Client: The target is SecB, a protein-export chaperone from Yersiniaceae: MEFDLIDIEVKSLHLTKETQAKDKKPQYQLNLQSTMDFNKHDSRSFRLNVSTVMTGNNGFDLQVEQIFYFIFKKDVTLEKAQEIILAASTESIIYPYVRTYIVNLLTMSGFPQVHIPLMLFNK

The starting design is an 84-residue minibinder: EEEEEEEDDDDWFPFPYKQTITITITDDGDVTVTITVEVEVEDGEGKELLTFRSRFSELKDDDDDVLRLSYSAYLDLLRRLRRR

How does it sit?

Consultant: Binder residues 11 to 25 run alongside the target's Y28 to K40, pairing backbone to backbone. The binder's W12 lies among the target's D37 to N39, S45 to R47 and Y69, while a binder helix rests against target L86 and A87. Every structure and outcome here is a model's prediction, unchecked by experiment.

Client: Step 1 changes the binder's D to G at position 11 and Q to E at position 19. D11 hydrogen-bonds to target H41, and Q19 to target E91. Would binding be unaffected?

Consultant: Essentially, the prediction says. Both side-chain bonds go and E19 sits near E91's like charge, but the backbone pairing survives, which may matter more. The starting design remains the current lead.

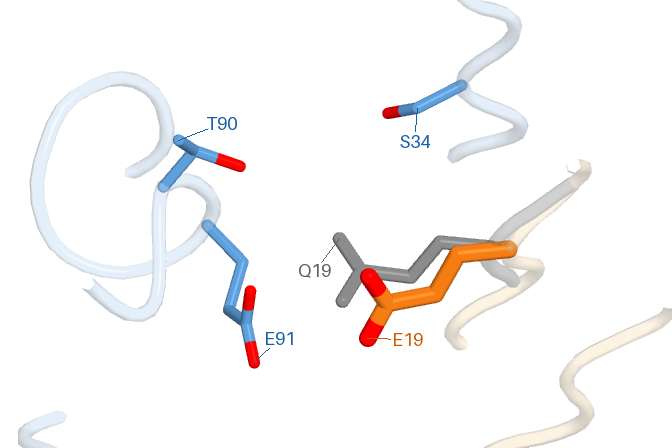
Q to E at position 19 beside target S34, T90 and E91, with old side chains gray, new ones orange and target residues blue. Only one of the repeated predictions is pictured each time, with dashes for its possible hydrogen bonds; some don't hold up in repeat predictions, and the text doesn't count them.

Client: Step 2 is F to V at position 15, which packs against target M36, F38 and Q82. True or false: binding weakens.

Consultant: False; predicted binding barely shifts, and F15 stays. Valine reaches the same residues, so a ring seems unnecessary.

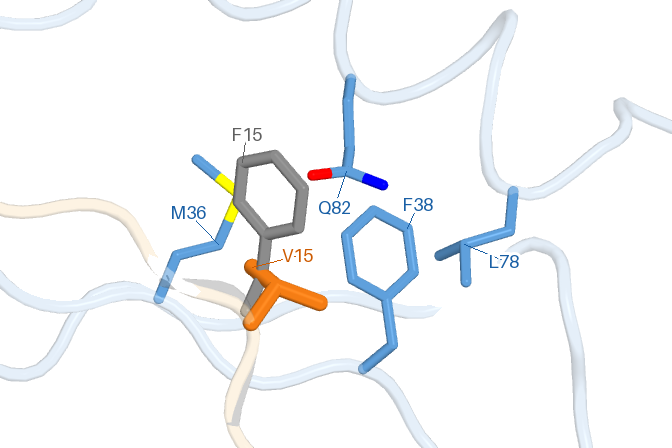
F to V at position 15, with target M36, F38 and Q82.

Client: Step 3 makes I to T at position 21, D to P at 27, Y to S at 71 and R to E at 82. The old residues touch target E91, K25, S89 and N122 (faintly), and E83, respectively. Is it stickier?

Consultant: No, likely unchanged, so nothing is kept. Binder S71 hydrogen-bonds to target N122's backbone and P27 adds target Q27, perhaps offsetting the lost contacts with E91 and E83.

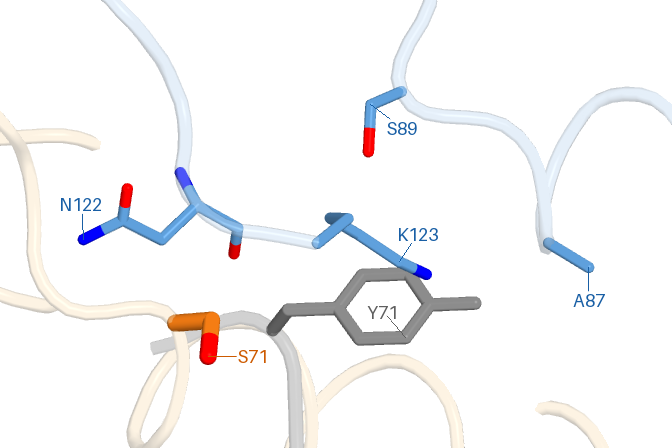
Y to S at position 71, with target S89, N122 and K123.

Client: Step 4 tries I to L at position 21, D to N at 27, R to K at 68 and L to E at 78. I21 meets target E91, D27 meets K25, R68 grazes N122, and L78 covers L86 and A87. Does binding hold steady?

Consultant: No, it is predicted to drop, and the set is discarded. Binder L21 reaches target L32, Y95 and M119, but E78 loses its hold. Putting charge on a nonpolar patch may be the cost, though no substitution is isolated.

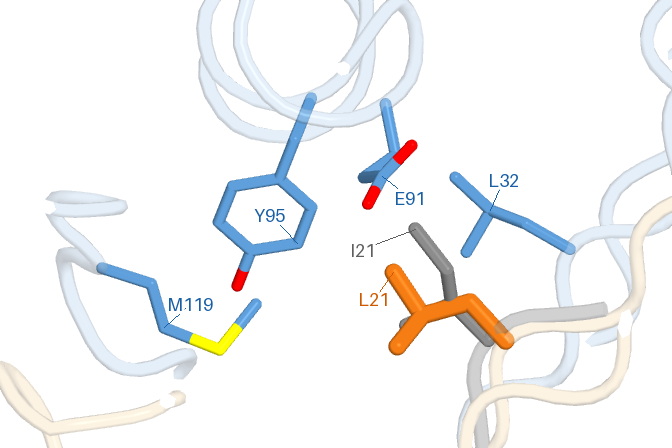
I to L at position 21, with target L32, Y95 and M119.

Client: Step 5 is D to K at position 11, which bonds to target H41, and Y to F at 71, which grazes target S89 and N122. True or false: this weakens binding.

Consultant: True in the model, so neither stays. Binder F71 settles against target S89 and E91, while K11 loses H41. Lysine beside target K40 may be unfavorable, or the hydroxyl missed; the contacts don't settle it.

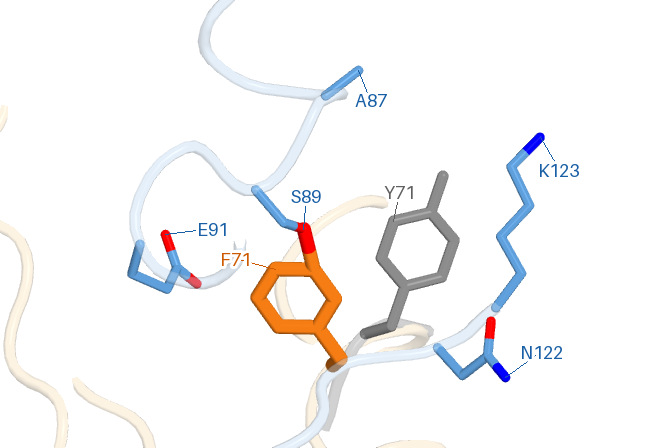
Y to F at position 71, with target S89, E91 and N122.

Client: Step 6 is Q to L at position 19, the residue hydrogen-bonded to target E91. Is it likely stickier?

Consultant: Yes, it is predicted stickier and becomes the current lead. Leucine packs against target S34 and E91, while binder Y17 gains a hydrogen bond to target T90. Nonpolar packing here seems worth more than glutamine's bond.

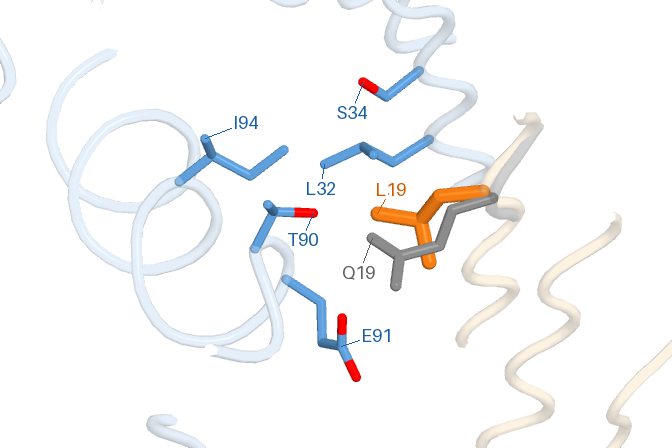
Q to L at position 19, with target S34, T90 and E91.

Client: Step 7 is F to R at position 13, whose ring touches target F38, N39, K40 and L78. Is binding left as it was?

Consultant: Yes, about the same by prediction, and F13 stays. Arginine packs only against K40 but keeps the backbone bond to F38, so the ring's packing looks dispensable.

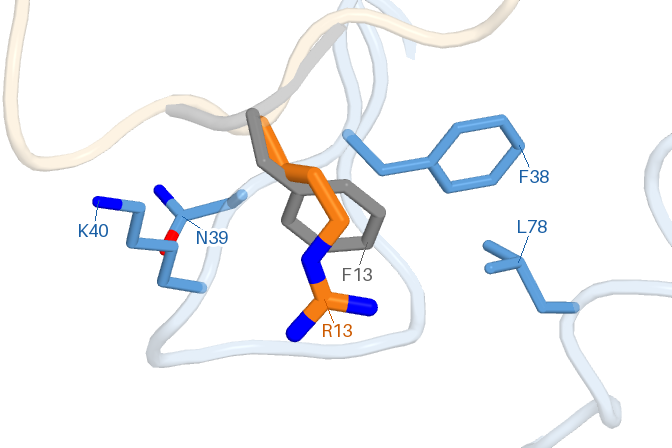
F to R at position 13, with target F38, K40 and L78.

Client: Step 8 brings D to F at position 27, G to Q at 29, L to R at 67 and R to Y at 82. D27 grazes target K25 and Q27, G29 has no partner, and R82 touches E83. In the current lead, L67 packs against target P117 and M119 and pairs with the L118 and L120 backbone. True or false: binding weakens.

Consultant: True, with a large predicted loss, and all are dropped. Binder R67 and Y82 lose steady contact, and other contacts slip at target Y28, Q29 and M119. Charge probably disrupts the hydrophobic strand pairing at 67, though the other substitutions may contribute.

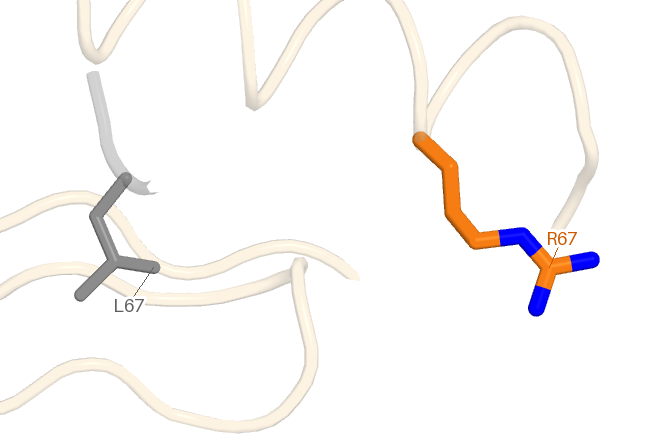
L to R at position 67, with the old binder laid onto the new pose and no target residue close enough to draw.

Client: Step 9 is I to Y at position 23 and V to Q at 66. I23 nestles among target L30, Y95, P117 and M119; V66 lies on L118 and L120. Any stickier?

Consultant: No, it is predicted far less sticky, so neither is kept. Binder Y23 loses Y95 and M119, and Q66 has no steady contact. Tyrosine may be too bulky and glutamine too polar for these greasy sites.

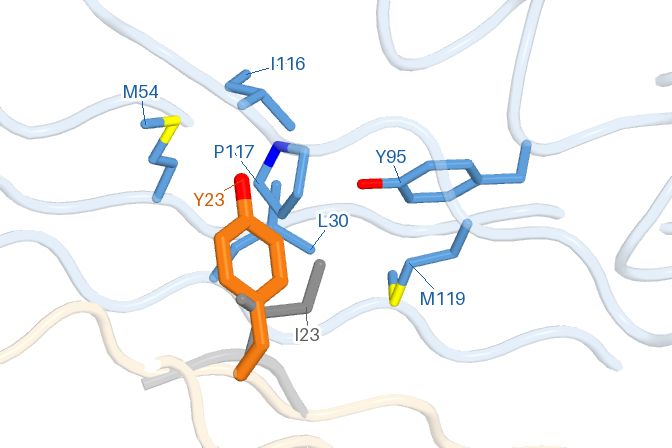
I to Y at position 23, with target L30, Y95, P117 and M119.

Client: Step 10 is D to I at position 11, again the partner of target H41. Would binding be unaffected?

Consultant: Essentially yes, as computed, and D11 stays. Isoleucine keeps only the backbone bond to target K40, suggesting the H41 contact adds little.

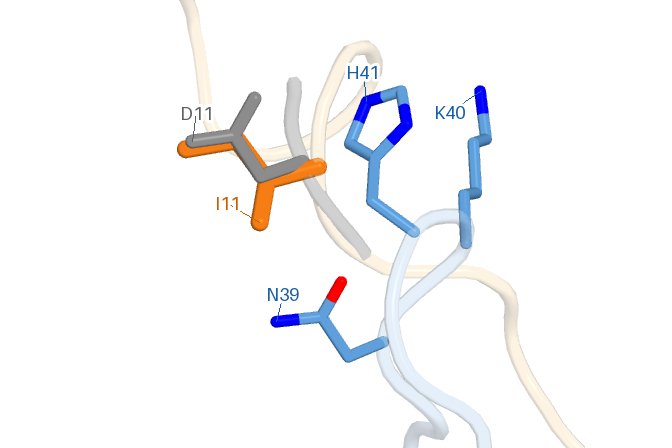
D to I at position 11, with target K40 and H41.

Client: Step 11 makes W to N at position 12, Y to N at 17, L to S at 19 and K to Y at 60. W12 fills its site around target F38 and F46, Y17 touches M36, L86 and T90, L19 meets S34 and E91, and K60 grazes H115. True or false: it binds more weakly.

Consultant: True, far more weakly in the prediction, and the set is rejected. Binder N12 retains only target D37 and R47, and N17 makes glancing contact. New hydrogen bonds from S19 to E91 and Y60 to H115 apparently cannot replace the combined loss of packing.

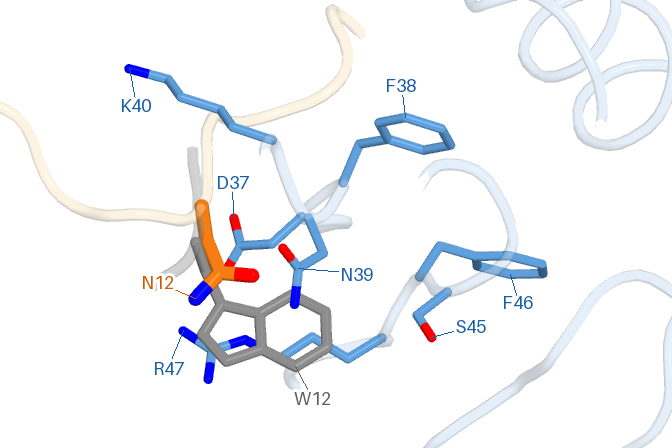
W to N at position 12, with target D37, F38, F46 and R47.

Client: Step 12 combines D to G at position 11 with F to R at 13, the residues against target H41 and F38. Is that stickier?

Consultant: No, likely unchanged, and the current lead stands. Side-chain contacts thin out, but the backbone bonds to target K40 and F38 persist and seem sufficient.

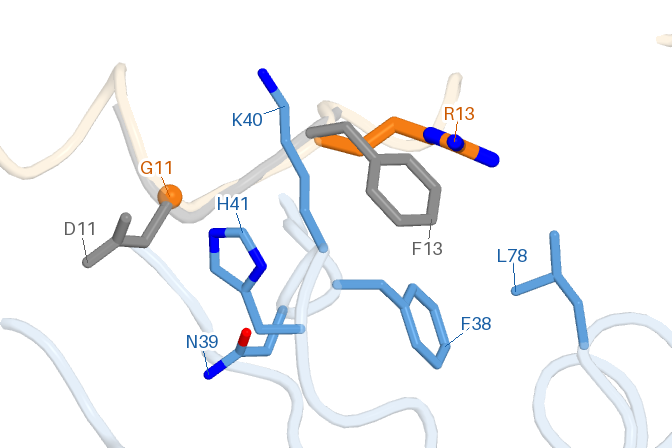
D to G at position 11 and F to R at 13, with target F38, K40 and H41.

Client: Step 13 makes D to G at position 11, P to R at 14, V to P at 66 and R to L at 79. D11 bonds to target H41, P14 grazes M36 and D37, V66 covers L118 and L120, and R79 has no partner. Does binding stay level?

Consultant: No, predicted binding rises, and all four enter the current lead. Binder R14 forms a salt bridge with target D37 and packs against T35, P66 keeps valine's contacts, and L79 stays clear. The charge pair is a plausible but unisolated cause.

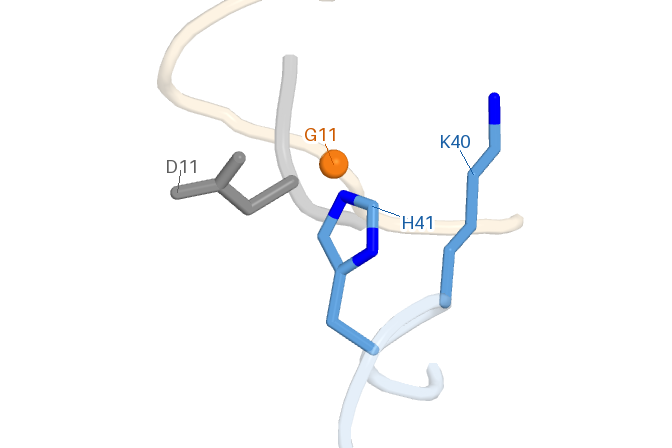
D to G at position 11, with target K40 and H41.

Client: Step 14 is L to M at position 19, against target S34 and E91, and V to Y at 37, which has no steady contact. True or false: binding weakens.

Consultant: True, the model expects weaker binding, so both are dropped. Binder Y37 hydrogen-bonds to target E91, but M19 loses its S34 packing and I21 leaves target L32. The substitutions may crowd this spot.

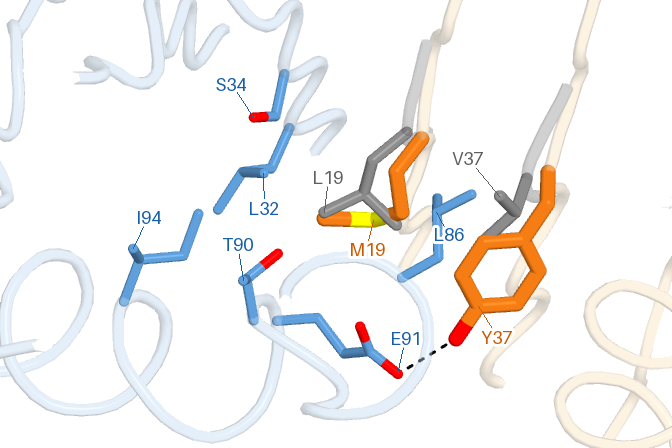
L to M at position 19 and V to Y at 37, with target L32, S34 and E91.

Client: Step 15 tries F to R at position 15, T to S at 24, D to S at 65 and L to E at 69. F15 touches target M36, F38 and Q82, T24 bonds to Q29, and D65 grazes L118. L69 packs against target M119 and F121 and pairs with L120 and N122. Stickier?

Consultant: No, likely less sticky, and none is kept. Binder R15 hydrogen-bonds to target Q82, but E69 loses contact and neighboring P66 and L67 loosen. As in step 8, charge on this strand is a suspect.

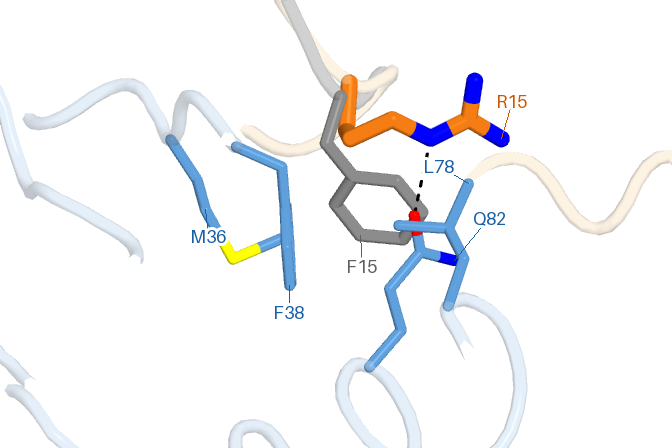
F to R at position 15, with target M36, F38 and Q82.

Client: Step 16 makes F to Y at positions 13 and 15, Y to F at 17 and Y to Q at 71. F13 touches target K40, F15 the M36 patch, Y17 L86 and T90, and Y71 now S89 and F121 to K123. Is binding unaffected?

Consultant: Essentially, by prediction, so the current lead stays. The rings keep similar packing, and binder Q71 bonds to target S89 and N122. Hydroxyls on these rings appear optional.

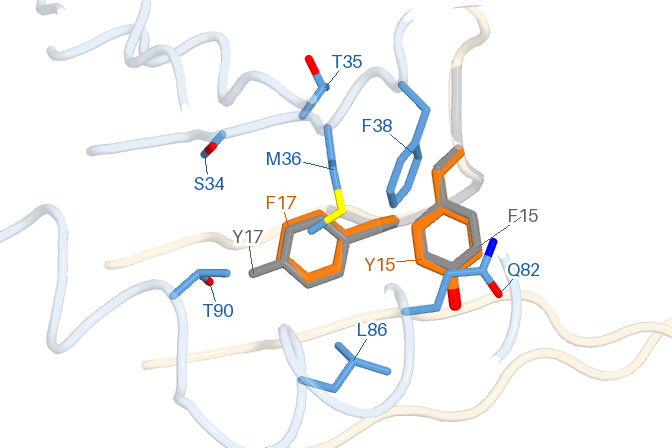
F to Y at position 15 and Y to F at 17, with target M36, F38, L86 and T90.

Client: Step 17 is K to T at position 18, which hydrogen-bonds to target Q33, and I to L at 21, which packs against target L32. True or false: binding weakens.

Consultant: False; it is predicted stronger, and both join the current lead. Binder L21 reaches target Y95 and F121, while T18 only brushes S34. Either leucine's reach or threonine's liking for strands could help.

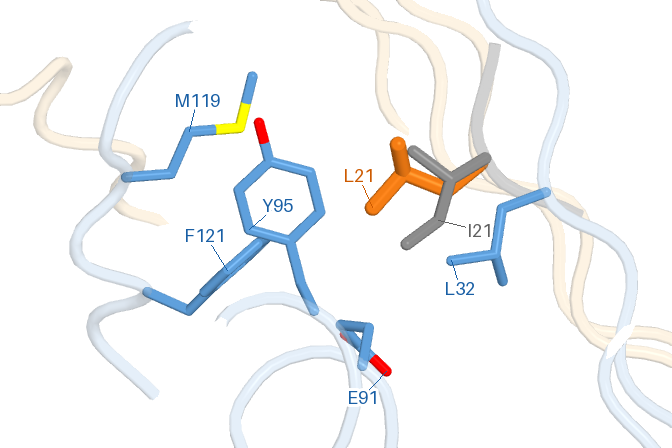
I to L at position 21, with target L32, Y95 and F121.

Client: Step 18 is L to I at position 21, now against target Y95 and F121, and S to D at 70, which grazes target N122. Likely stickier?

Consultant: Yes, predicted stickier, and both are kept. Binder I21 returns to target L32, D70 still only grazes N122, and Y71 gains packing on target E91. The contacts don't clearly explain the gain, but the reversal suggests leucine wasn't essential in step 17.

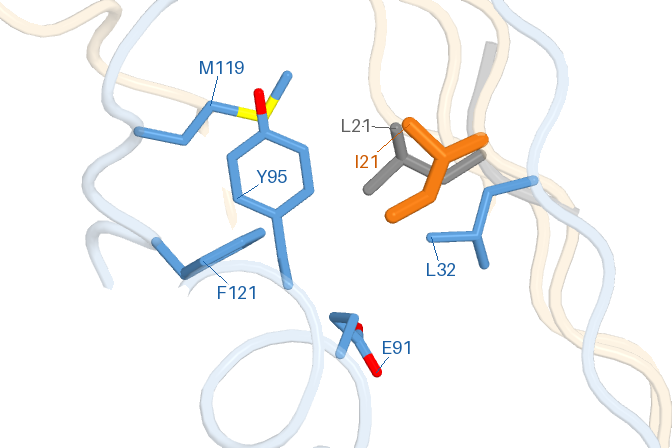
L to I at position 21, with target L32, Y95 and F121.

Client: Which design is best overall?

Consultant: The one from step 18, predicted to bind far better than the start, with a confidently modelled interface. It carries G11, R14, T18, L19, P66, D70 and L79: EEEEEEEDDDGWFRFPYTLTITITITDDGDVTVTITVEVEVEDGEGKELLTFRSRFSELKDDDDDPLRLDYSAYLDLLLRLRRR

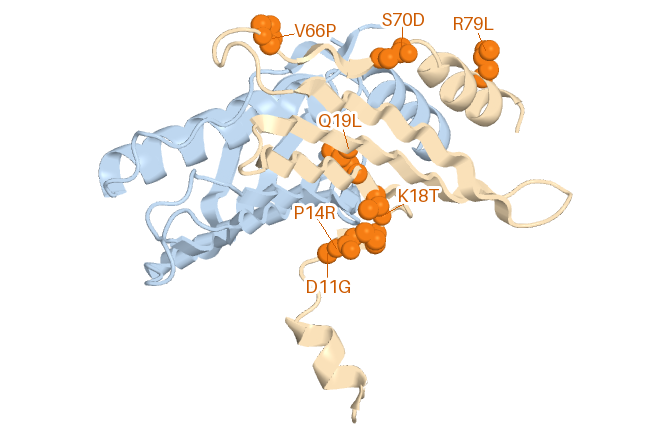
The final complex, with the target pale blue, the binder pale orange and side chains that differ from the start as orange spheres.

Client: So what does this target want?

Consultant: The predictions favor backbone pairing along two target stretches: binder residues 11 to 25 with Y28 to K40, and binder 67 to 69 with L118 to N122. The clearest side-chain preference is leucine at binder position 19. Combined substitutions also point to tryptophan at 12, an aromatic at 17, isoleucine at 23, valine or proline at 66, and leucines at 67, 69 and 78 against nonpolar target surfaces. Arginine at 14 complements target D37, while 11, 13, 15 and 21 allow some variety. The predictions disfavor charge at 67, 69 or 78, extra bulk at 23, and trading broad nonpolar packing for small polar side chains.